Reshaping a minibinder against ApaG

The binder covered a surface of the bacterial protein ApaG made mostly of beta strands, with neighbouring loops and a short helical stretch. Small and hydrophobic residues mingled there with polar and charged ones. The binder, 84 residues long, met this surface with its second and third helices. All structures and binding changes described here were predicted by computation, not observed in experiments.

Target sequence: MAADHEYSATTRSIMVAVRPFYVDDQSSPEDGQFVFAYRIRIENHGDETVQLRARHWRIIDGLGRLQEVRGAGVVGEQPVLAPGESFEYTSGAPLTTPSGIMGGSYQMESAGGETFEVQIPTFSLDSPHATHTIN

Starting binder sequence: MSRAERLAARVERKIDRIYNEGLTTAEAAKTLAEGWNLWFLFLFDVRANHPGNPRLQRALKRLVRALVPLMKEVFRRAEEEANQ

Backbone model:
């Protein structure tokens, strides 16, 4: 019941849904290794074809440290989404704390050459090893 | 070589660059982010195409154990430089 956490946000009729999960078999809490993954679905509900060109992630760990990641595409692709199309992929983020928060944006390009940002919903990265250290 | 093995080799080369090429903190952080991206591609390729392969599972674990200390060091350098 509580394991199905899906976060979503929509920008200019482009919906981004994120389902994060903990990768237990690649994590080692005693060594400060916490591996998280997330499945992302991007849906074009608009009337114009767009292409994903770049990503920008902001990651905040359990100690409040900010990490930013920028790169071309996602998983080696720059998907083109016609109206009504969607794209799904899975990737992940490592932390040295048992929990954190992620958010960011995709840079999209419309058929007319305009670039714009699509928001990625802010979501939590949760592991069974998290203890509240904020008091 | 399988795709999984090529991805693992690419992760190794990113690790080697961080240790051996005298990178700035910004360059090391970018190279490290690339290494993590490749490691996740490796993970999910192994899960999809080589489930239960013990050699590839050992490679996954060896590489994550190499990447995590590098991540801690890059964080340390970045924090130190921001305080200067």
């Amino acid at each position: 019941m509580a394991a199905d956490h899906e976060y979503s946000a929509t920008t200019r009729s482009i919906m981004v849904a994120v389902r994060p999960f903990y990768v237990d078999d690649q994590s080692s809490p005693e060594d400060g290794q916490f591996v998280f993954a997330y499945r992302i679905r991007i849906e074009n509900h608009g009337d114009e074809t767009v292409q994903l060109r770049a990503r920008h992630w902001r990651i905040i760990d359990g100690l409040g440290r900010l990490q930013e990641v920028r790169g071309a595409g996602v998983v080696g692709e720059q998907p083109v989404l016609a109206p009504g199309e969607s794209f799904e992929y899975t990737s992940g983020a490592p932390l040295t704390t048992p929990s954190g928060i992620m958010g960011g944006s995709y840079q999209m390009e419309s058929a007319g050459g305009e670039t714009f940002e699509v928001q990625i919903p802010t979501f939590s990265l949760d592991s069974p090893h998290a203890t509240h250290t904020i008091n | 070589m399988s795709r999984a093995e090529r991805l693992a080799a690419r992760v190794e080369r990113k690790i080697d660059r961080i240790y051996n090429e005298g990178l700035t903190t910004a360059e090391a952080a970018k190279t490290l982010a690339e290494g993590w991206n490749l490691w996740f591609l490796f993970l999910f390729d192994v899960r999809a195409n080589h489930p239960g392969n013990p050699r590839l599972q050992r490679a996954l674990k060896r590489l994550v154990r190499a990447l995590v200390p590098l991540m801690k060091e890059v964080f340390r350098r970045a924090e130190e430089e921001a305080n200067q």

The first candidate carried p.Asn37Glu in helix 2, where the asparagine only grazed target Arg55 and Ser91. Its predicted affinity was higher than that of the starting design, and the substitution was kept. The glutamate formed a salt bridge with target Arg55 and a hydrogen bond to the backbone of target Val75, so its charge and longer reach probably helped. Elsewhere, binder Ala33 and Lys61 gained contacts with target Val69 and Asp25, respectively.

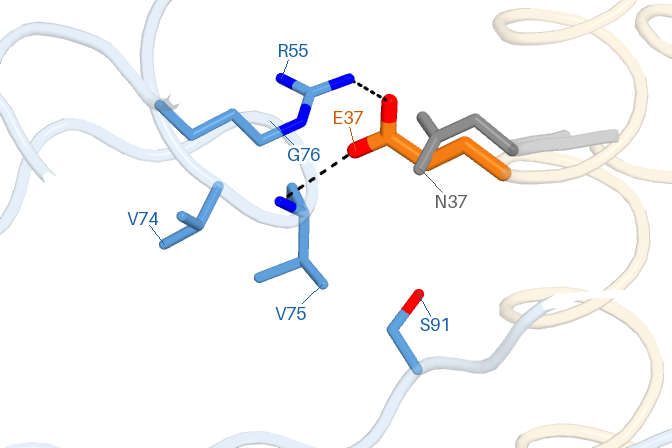
The p.Asn37Glu site, with the old side chain in gray, the new one in orange, and target residues including Arg55 and Val75 in blue. In every panel, a dashed line is a polar contact in that particular model; a bond that most other predictions lack is treated as absent in the text.

In helix 3, p.Lys72Ala removed a lysine that hydrogen-bonded to the backbone of target Asp31 and rested against target Thr96. This candidate was modelled as a much weaker binder than the best design so far and was dropped. No reliable bound arrangement emerged, presumably because alanine lacked both the reach and the amino group for those contacts.

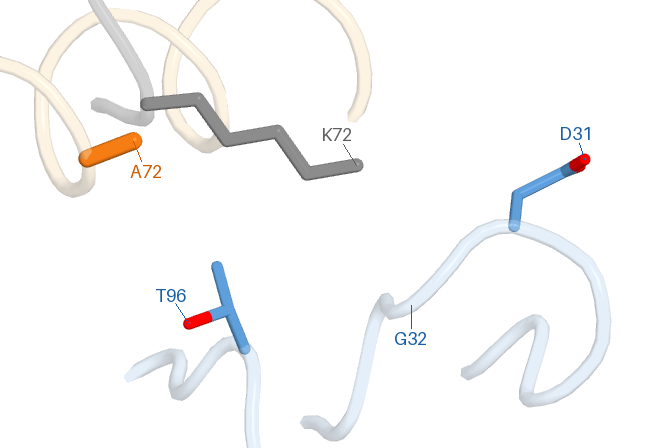
The p.Lys72Ala site with target Asp31, Gly32 and Thr96.

With p.Trp39His, a smaller, more polar ring replaced a helix 2 tryptophan lying against target Gln26 and Val35. The candidate fell far short of the best design so far in predicted binding. It could not be placed with confidence, and histidine may have been too short to engage that patch.

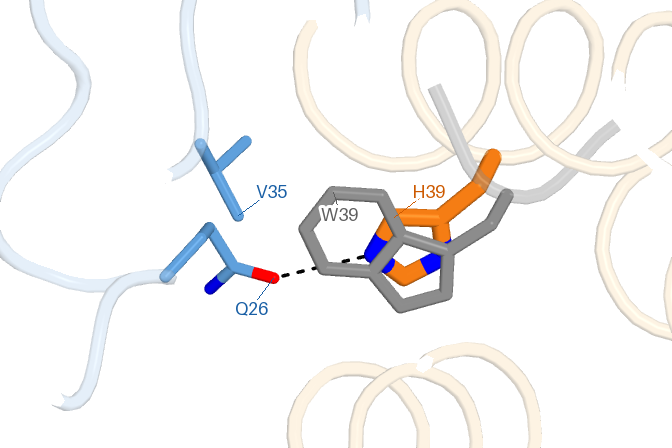
The p.Trp39His site with target Gln26 and Val35.

The substitution p.Val64His changed a helix 3 valine that touched target Gln33. The prediction was a worse binder, so valine stayed. Histidine hydrogen-bonded to target Gln33 and reached target Val35, but binder Lys61 and Lys72 lost their hydrogen bonds to the target backbone. Those losses probably outweighed the local gain, a reason to inspect the whole interface after any change.

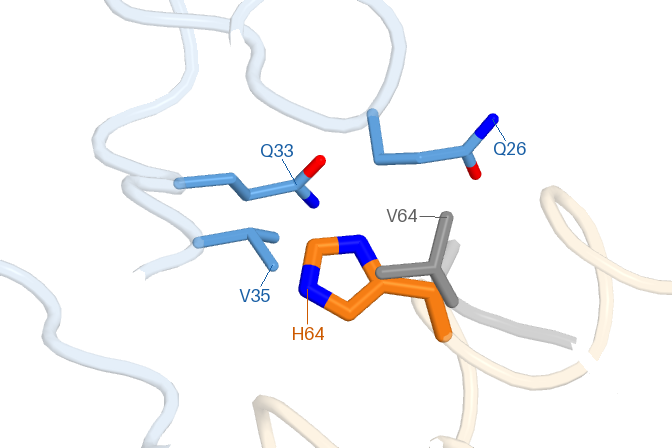
The p.Val64His site with target Gln26, Gln33 and Val35.

Next, p.Ala33Pro altered the helix 2 alanine that sat against target Val69. Computed affinity was far lower than for the best design so far, and no dependable complex was found. Proline cannot donate a backbone hydrogen bond, so it may have distorted a helix that presented much of the interface.

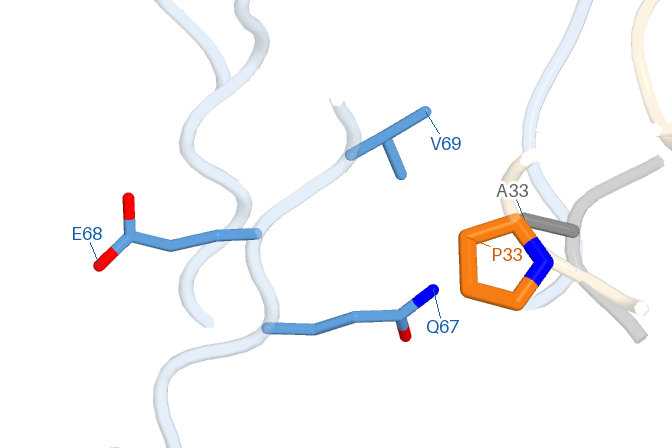
The p.Ala33Pro site with target Gln67, Glu68 and Val69.

Further along helix 2, p.Phe44Leu replaced a ring that contacted target Phe21, Ala37 and Thr90. This candidate was expected to bind much more weakly and was set aside. Its position on the target was uncertain. Leucine, though hydrophobic, probably could not cover the same area as the flat aromatic ring.

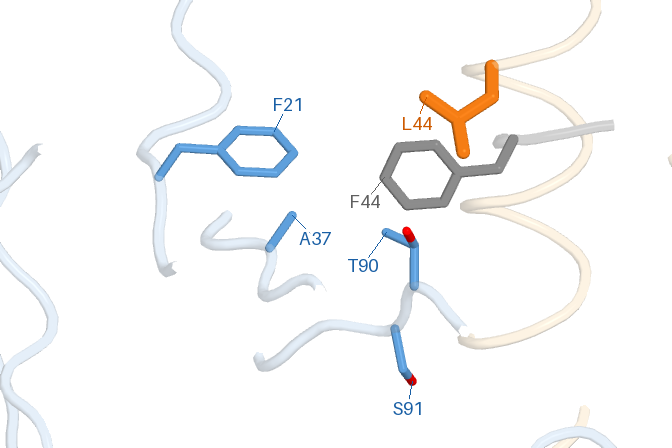
The p.Phe44Leu site with target Phe21, Ala37 and Thr90.

The substitution p.Glu37Trp exchanged the glutamate that engaged target Arg55 and the backbone of target Val75. In the model, it badly underperformed the best design so far and yielded no convincing complex. A bulky, neutral ring could not supply the salt bridge and may also have crowded the site.

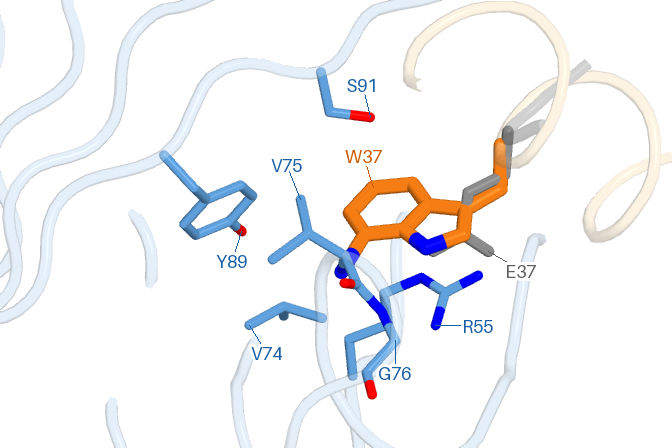
The p.Glu37Trp site with target Arg55, Val75 and Tyr89.

In helix 3, p.Met71Arg put a charge where methionine nestled against target Pro94 and Leu95. The computed verdict was poorer binding, and methionine was retained. Arginine hydrogen-bonded to target Gln67 instead, while binder Ala33 lost its contact and binder Lys72 its hydrogen bond. The new polar contact apparently did not repay the lost packing.

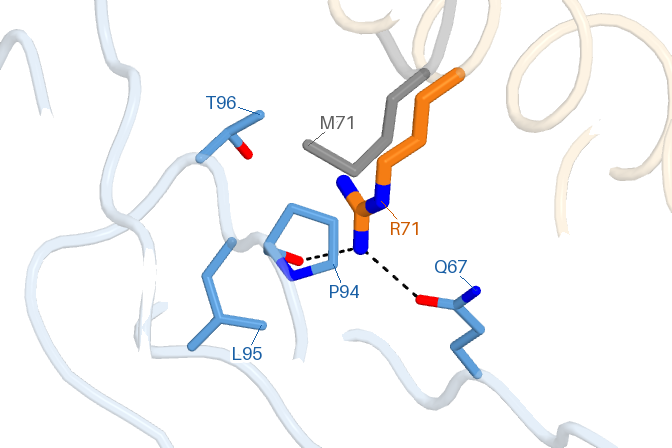
The p.Met71Arg site with target Gln67, Pro94 and Leu95.

The pair p.Val64Ile/p.Val68Leu enlarged helix 3 valines that both touched target Gln33. Predicted affinity was lower than that of the best design so far, so neither was kept. Both new side chains still touched that glutamine, leaving the decline unexplained by the contacts and attributable to neither substitution alone.

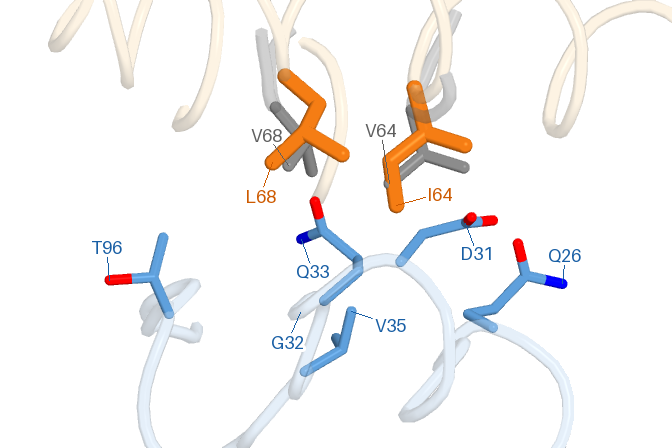
The p.Val64Ile/p.Val68Leu sites with target Gly32, Gln33 and Val35.

Another pair, p.Trp39Ile/p.Lys72Asn, replaced the tryptophan on target Gln26 and Val35 and the lysine on target Asp31 and Thr96. The candidate was modelled as a far weaker binder and discarded. It had no trustworthy placement. Shorter side chains may have failed to reach their partners, as earlier candidates at each position suggested, but their shares could not be separated.

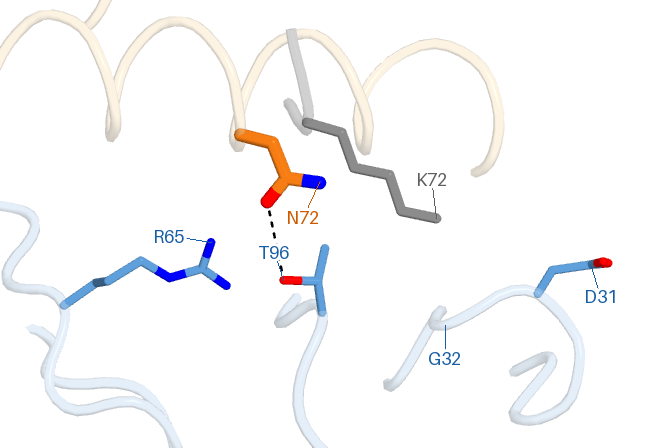
The p.Lys72Asn site with target Asp31, Arg65 and Thr96.

The substitution p.Ala26Glu added a negative charge at a helix 2 position with no lasting target contact. This candidate outperformed the best design so far in predicted binding and took its place. The glutamate made no lasting contact either, and binder Glu37 lost its hydrogen bond to target Val75, so the contacts did not explain the gain. An effect on helix stability or overall charge was possible.

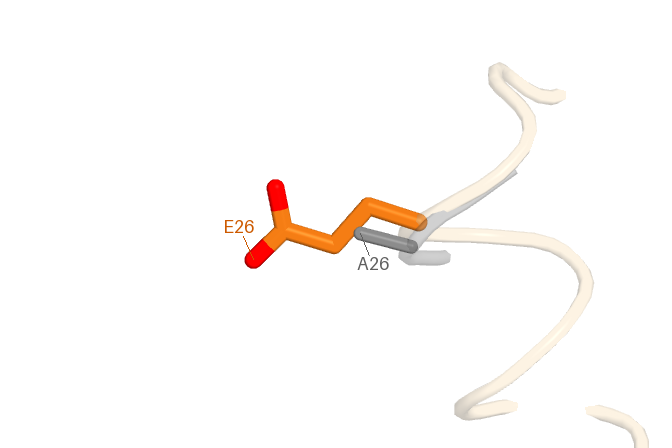
The p.Ala26Glu site, with no target residue near enough to draw.

With p.Leu43Ser, a small polar residue replaced a helix 2 leucine that leaned on target Gln26. The prediction was a much worse binder, and leucine stayed. No clear binding mode emerged. Even a polar residue such as glutamine offers carbon atoms to pack against, and serine was probably too small to use them.

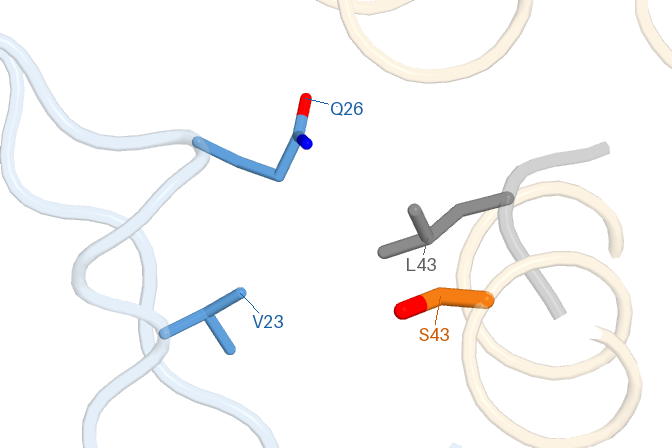
The p.Leu43Ser site with target Val23 and Gln26.

The pair p.Leu43Phe/p.Phe44Leu swapped neighbours: the leucine on target Gln26 and the phenylalanine on target Phe21, Ala37, Thr90 and Ser91. Computed affinity was far below that of the best design so far, and the bound geometry was unresolved. Composition was unchanged, suggesting that the ring's location mattered. Since p.Phe44Leu had already fared badly alone, this said little about p.Leu43Phe.

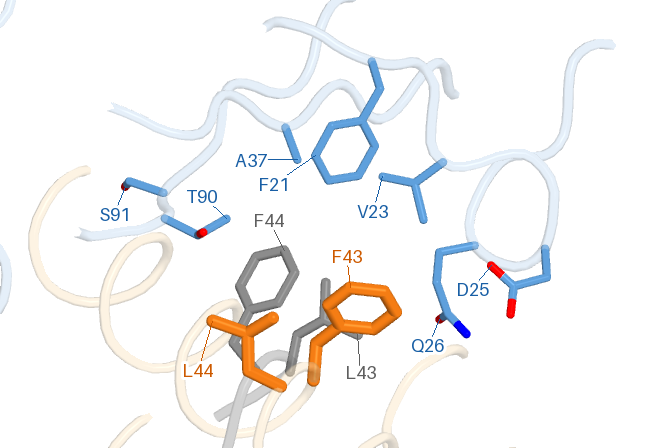
The p.Leu43Phe/p.Phe44Leu sites with target Phe21, Gln26, Ala37 and Thr90.

The candidate p.Trp39Tyr/p.Phe75Gln changed the helix 2 tryptophan on target Gln26 and Val35 along with a helix 3 phenylalanine on target Gln67. It was predicted to be a much stronger binder, and both substitutions were carried forward. The tyrosine hydrogen-bonded to target Gln26, while the new glutamine only brushed target Asp61, Arg65 and Thr96. Tyrosine may have placed a polar group where histidine and isoleucine could not, and glutamine may have suited its polar surroundings. Neither was tested alone, so the credit belonged to the pair.

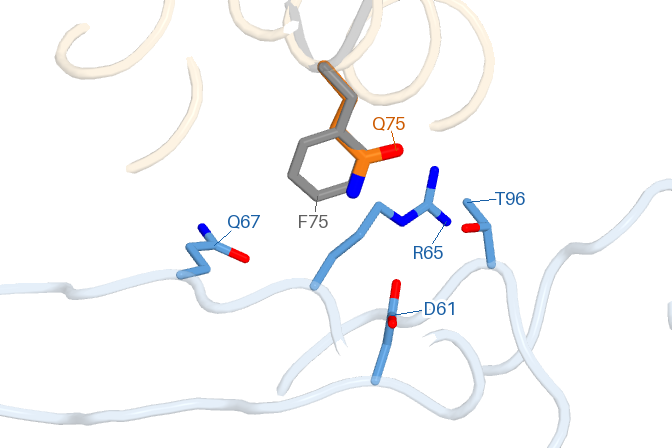
The p.Phe75Gln site with target Asp61, Arg65, Gln67 and Thr96.

In helix 3, p.Pro69Asp replaced a proline that had no persistent target contact. The candidate roughly matched the best design so far in modelled binding and was not adopted. Aspartate likewise found no partner, although binder Phe40 lost contact with target Pro94. Removing a proline often favors a helix, but it brought no evident benefit here.

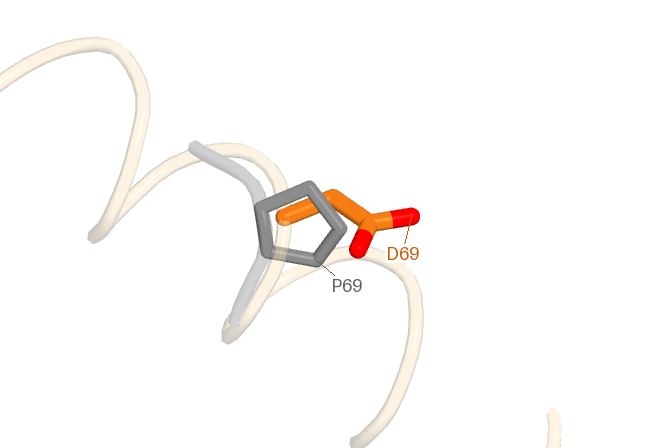
The p.Pro69Asp site, with no target residue close enough to show.

The substitution p.Phe40Ile changed a helix 2 ring that spread across target Val35 and the stretch from Ser91 to Pro94. The computed result was a far worse binder, so phenylalanine remained. Isoleucine touched target Thr90, Ser91 and Gly92 but missed Val35, Ala93 and Pro94. Binder Ala33 and Trp36 gained contacts, while binder Val64 left target Gln33. Glycine and alanine leave a strand surface shallow, which probably suited a broad ring better than a branched chain.

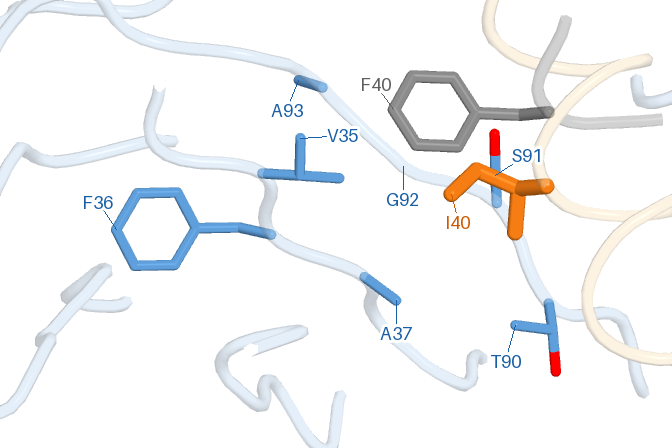
The p.Phe40Ile site with target Val35, Ser91, Gly92 and Ala93.

The pair p.Gln57His/p.Arg65Lys altered helix 3, where the glutamine skimmed target Asp25 and Gln26 and the arginine skimmed target Gln33. Predicted affinity was about the same as for the best design so far, and neither was kept. Histidine made no sustained contact and lysine still only grazed target Gln33, suggesting that both positions were peripheral.

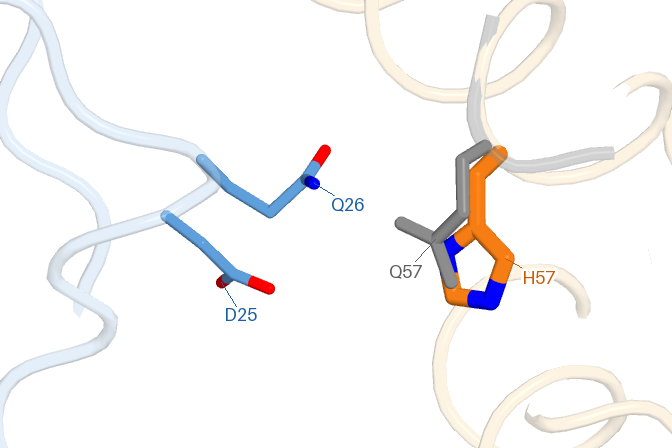
The p.Gln57His site with target Asp25 and Gln26.

The best design overall carried p.Ala26Glu/p.Asn37Glu/p.Trp39Tyr/p.Phe75Gln. It was predicted to bind far better than the starting design, with a confidently modelled interface.

Final binder sequence: MSRAERLAARVERKIDRIYNEGLTTEEAAKTLAEGWELYFLFLFDVRANHPGNPRLQRALKRLVRALVPLMKEVQRRAEEEANQ

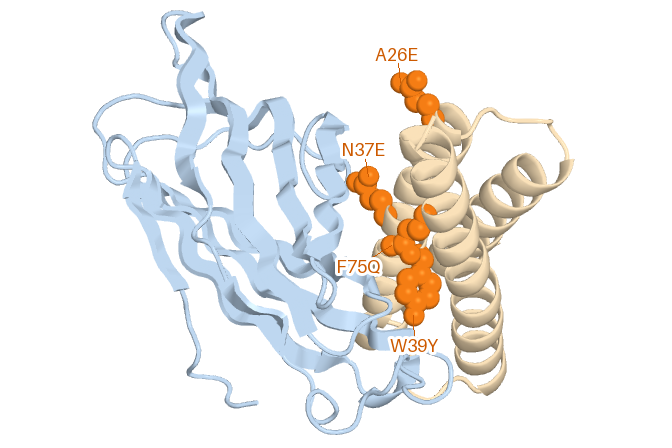
The whole final complex, with the target in pale blue, the binder in pale orange and side chains that differ from the start as orange spheres.

For this surface of ApaG, the predictions favored aromatic rings on the strands: binder Phe40 over target Val35 and Ser91 to Pro94, and binder Phe44 against target Phe21, Ala37 and Thr90. Around them, they favored the binder's hydrophobic Leu43 and Met71 and compact Val64 and Val68. Binder Trp36 and Leu41 also lay against the target but were never varied.

The favored polar side chains had the reach to meet a partner: binder Glu37 for target Arg55, binder Lys72 for the backbone of target Asp31, and binder Tyr39, introduced together with Gln75, for target Gln26. Salt bridges from binder Arg47 and Glu79 to target Asp25 and Arg65, respectively, went untested, and binder Glu26 helped for no visible reason. On the binder, the predictions argued against aliphatic replacements at 40 or 44, short side chains at 39, 43 or 72, proline at 33, tryptophan at 37, arginine at 71, and extra bulk at 64, alone or together with 68.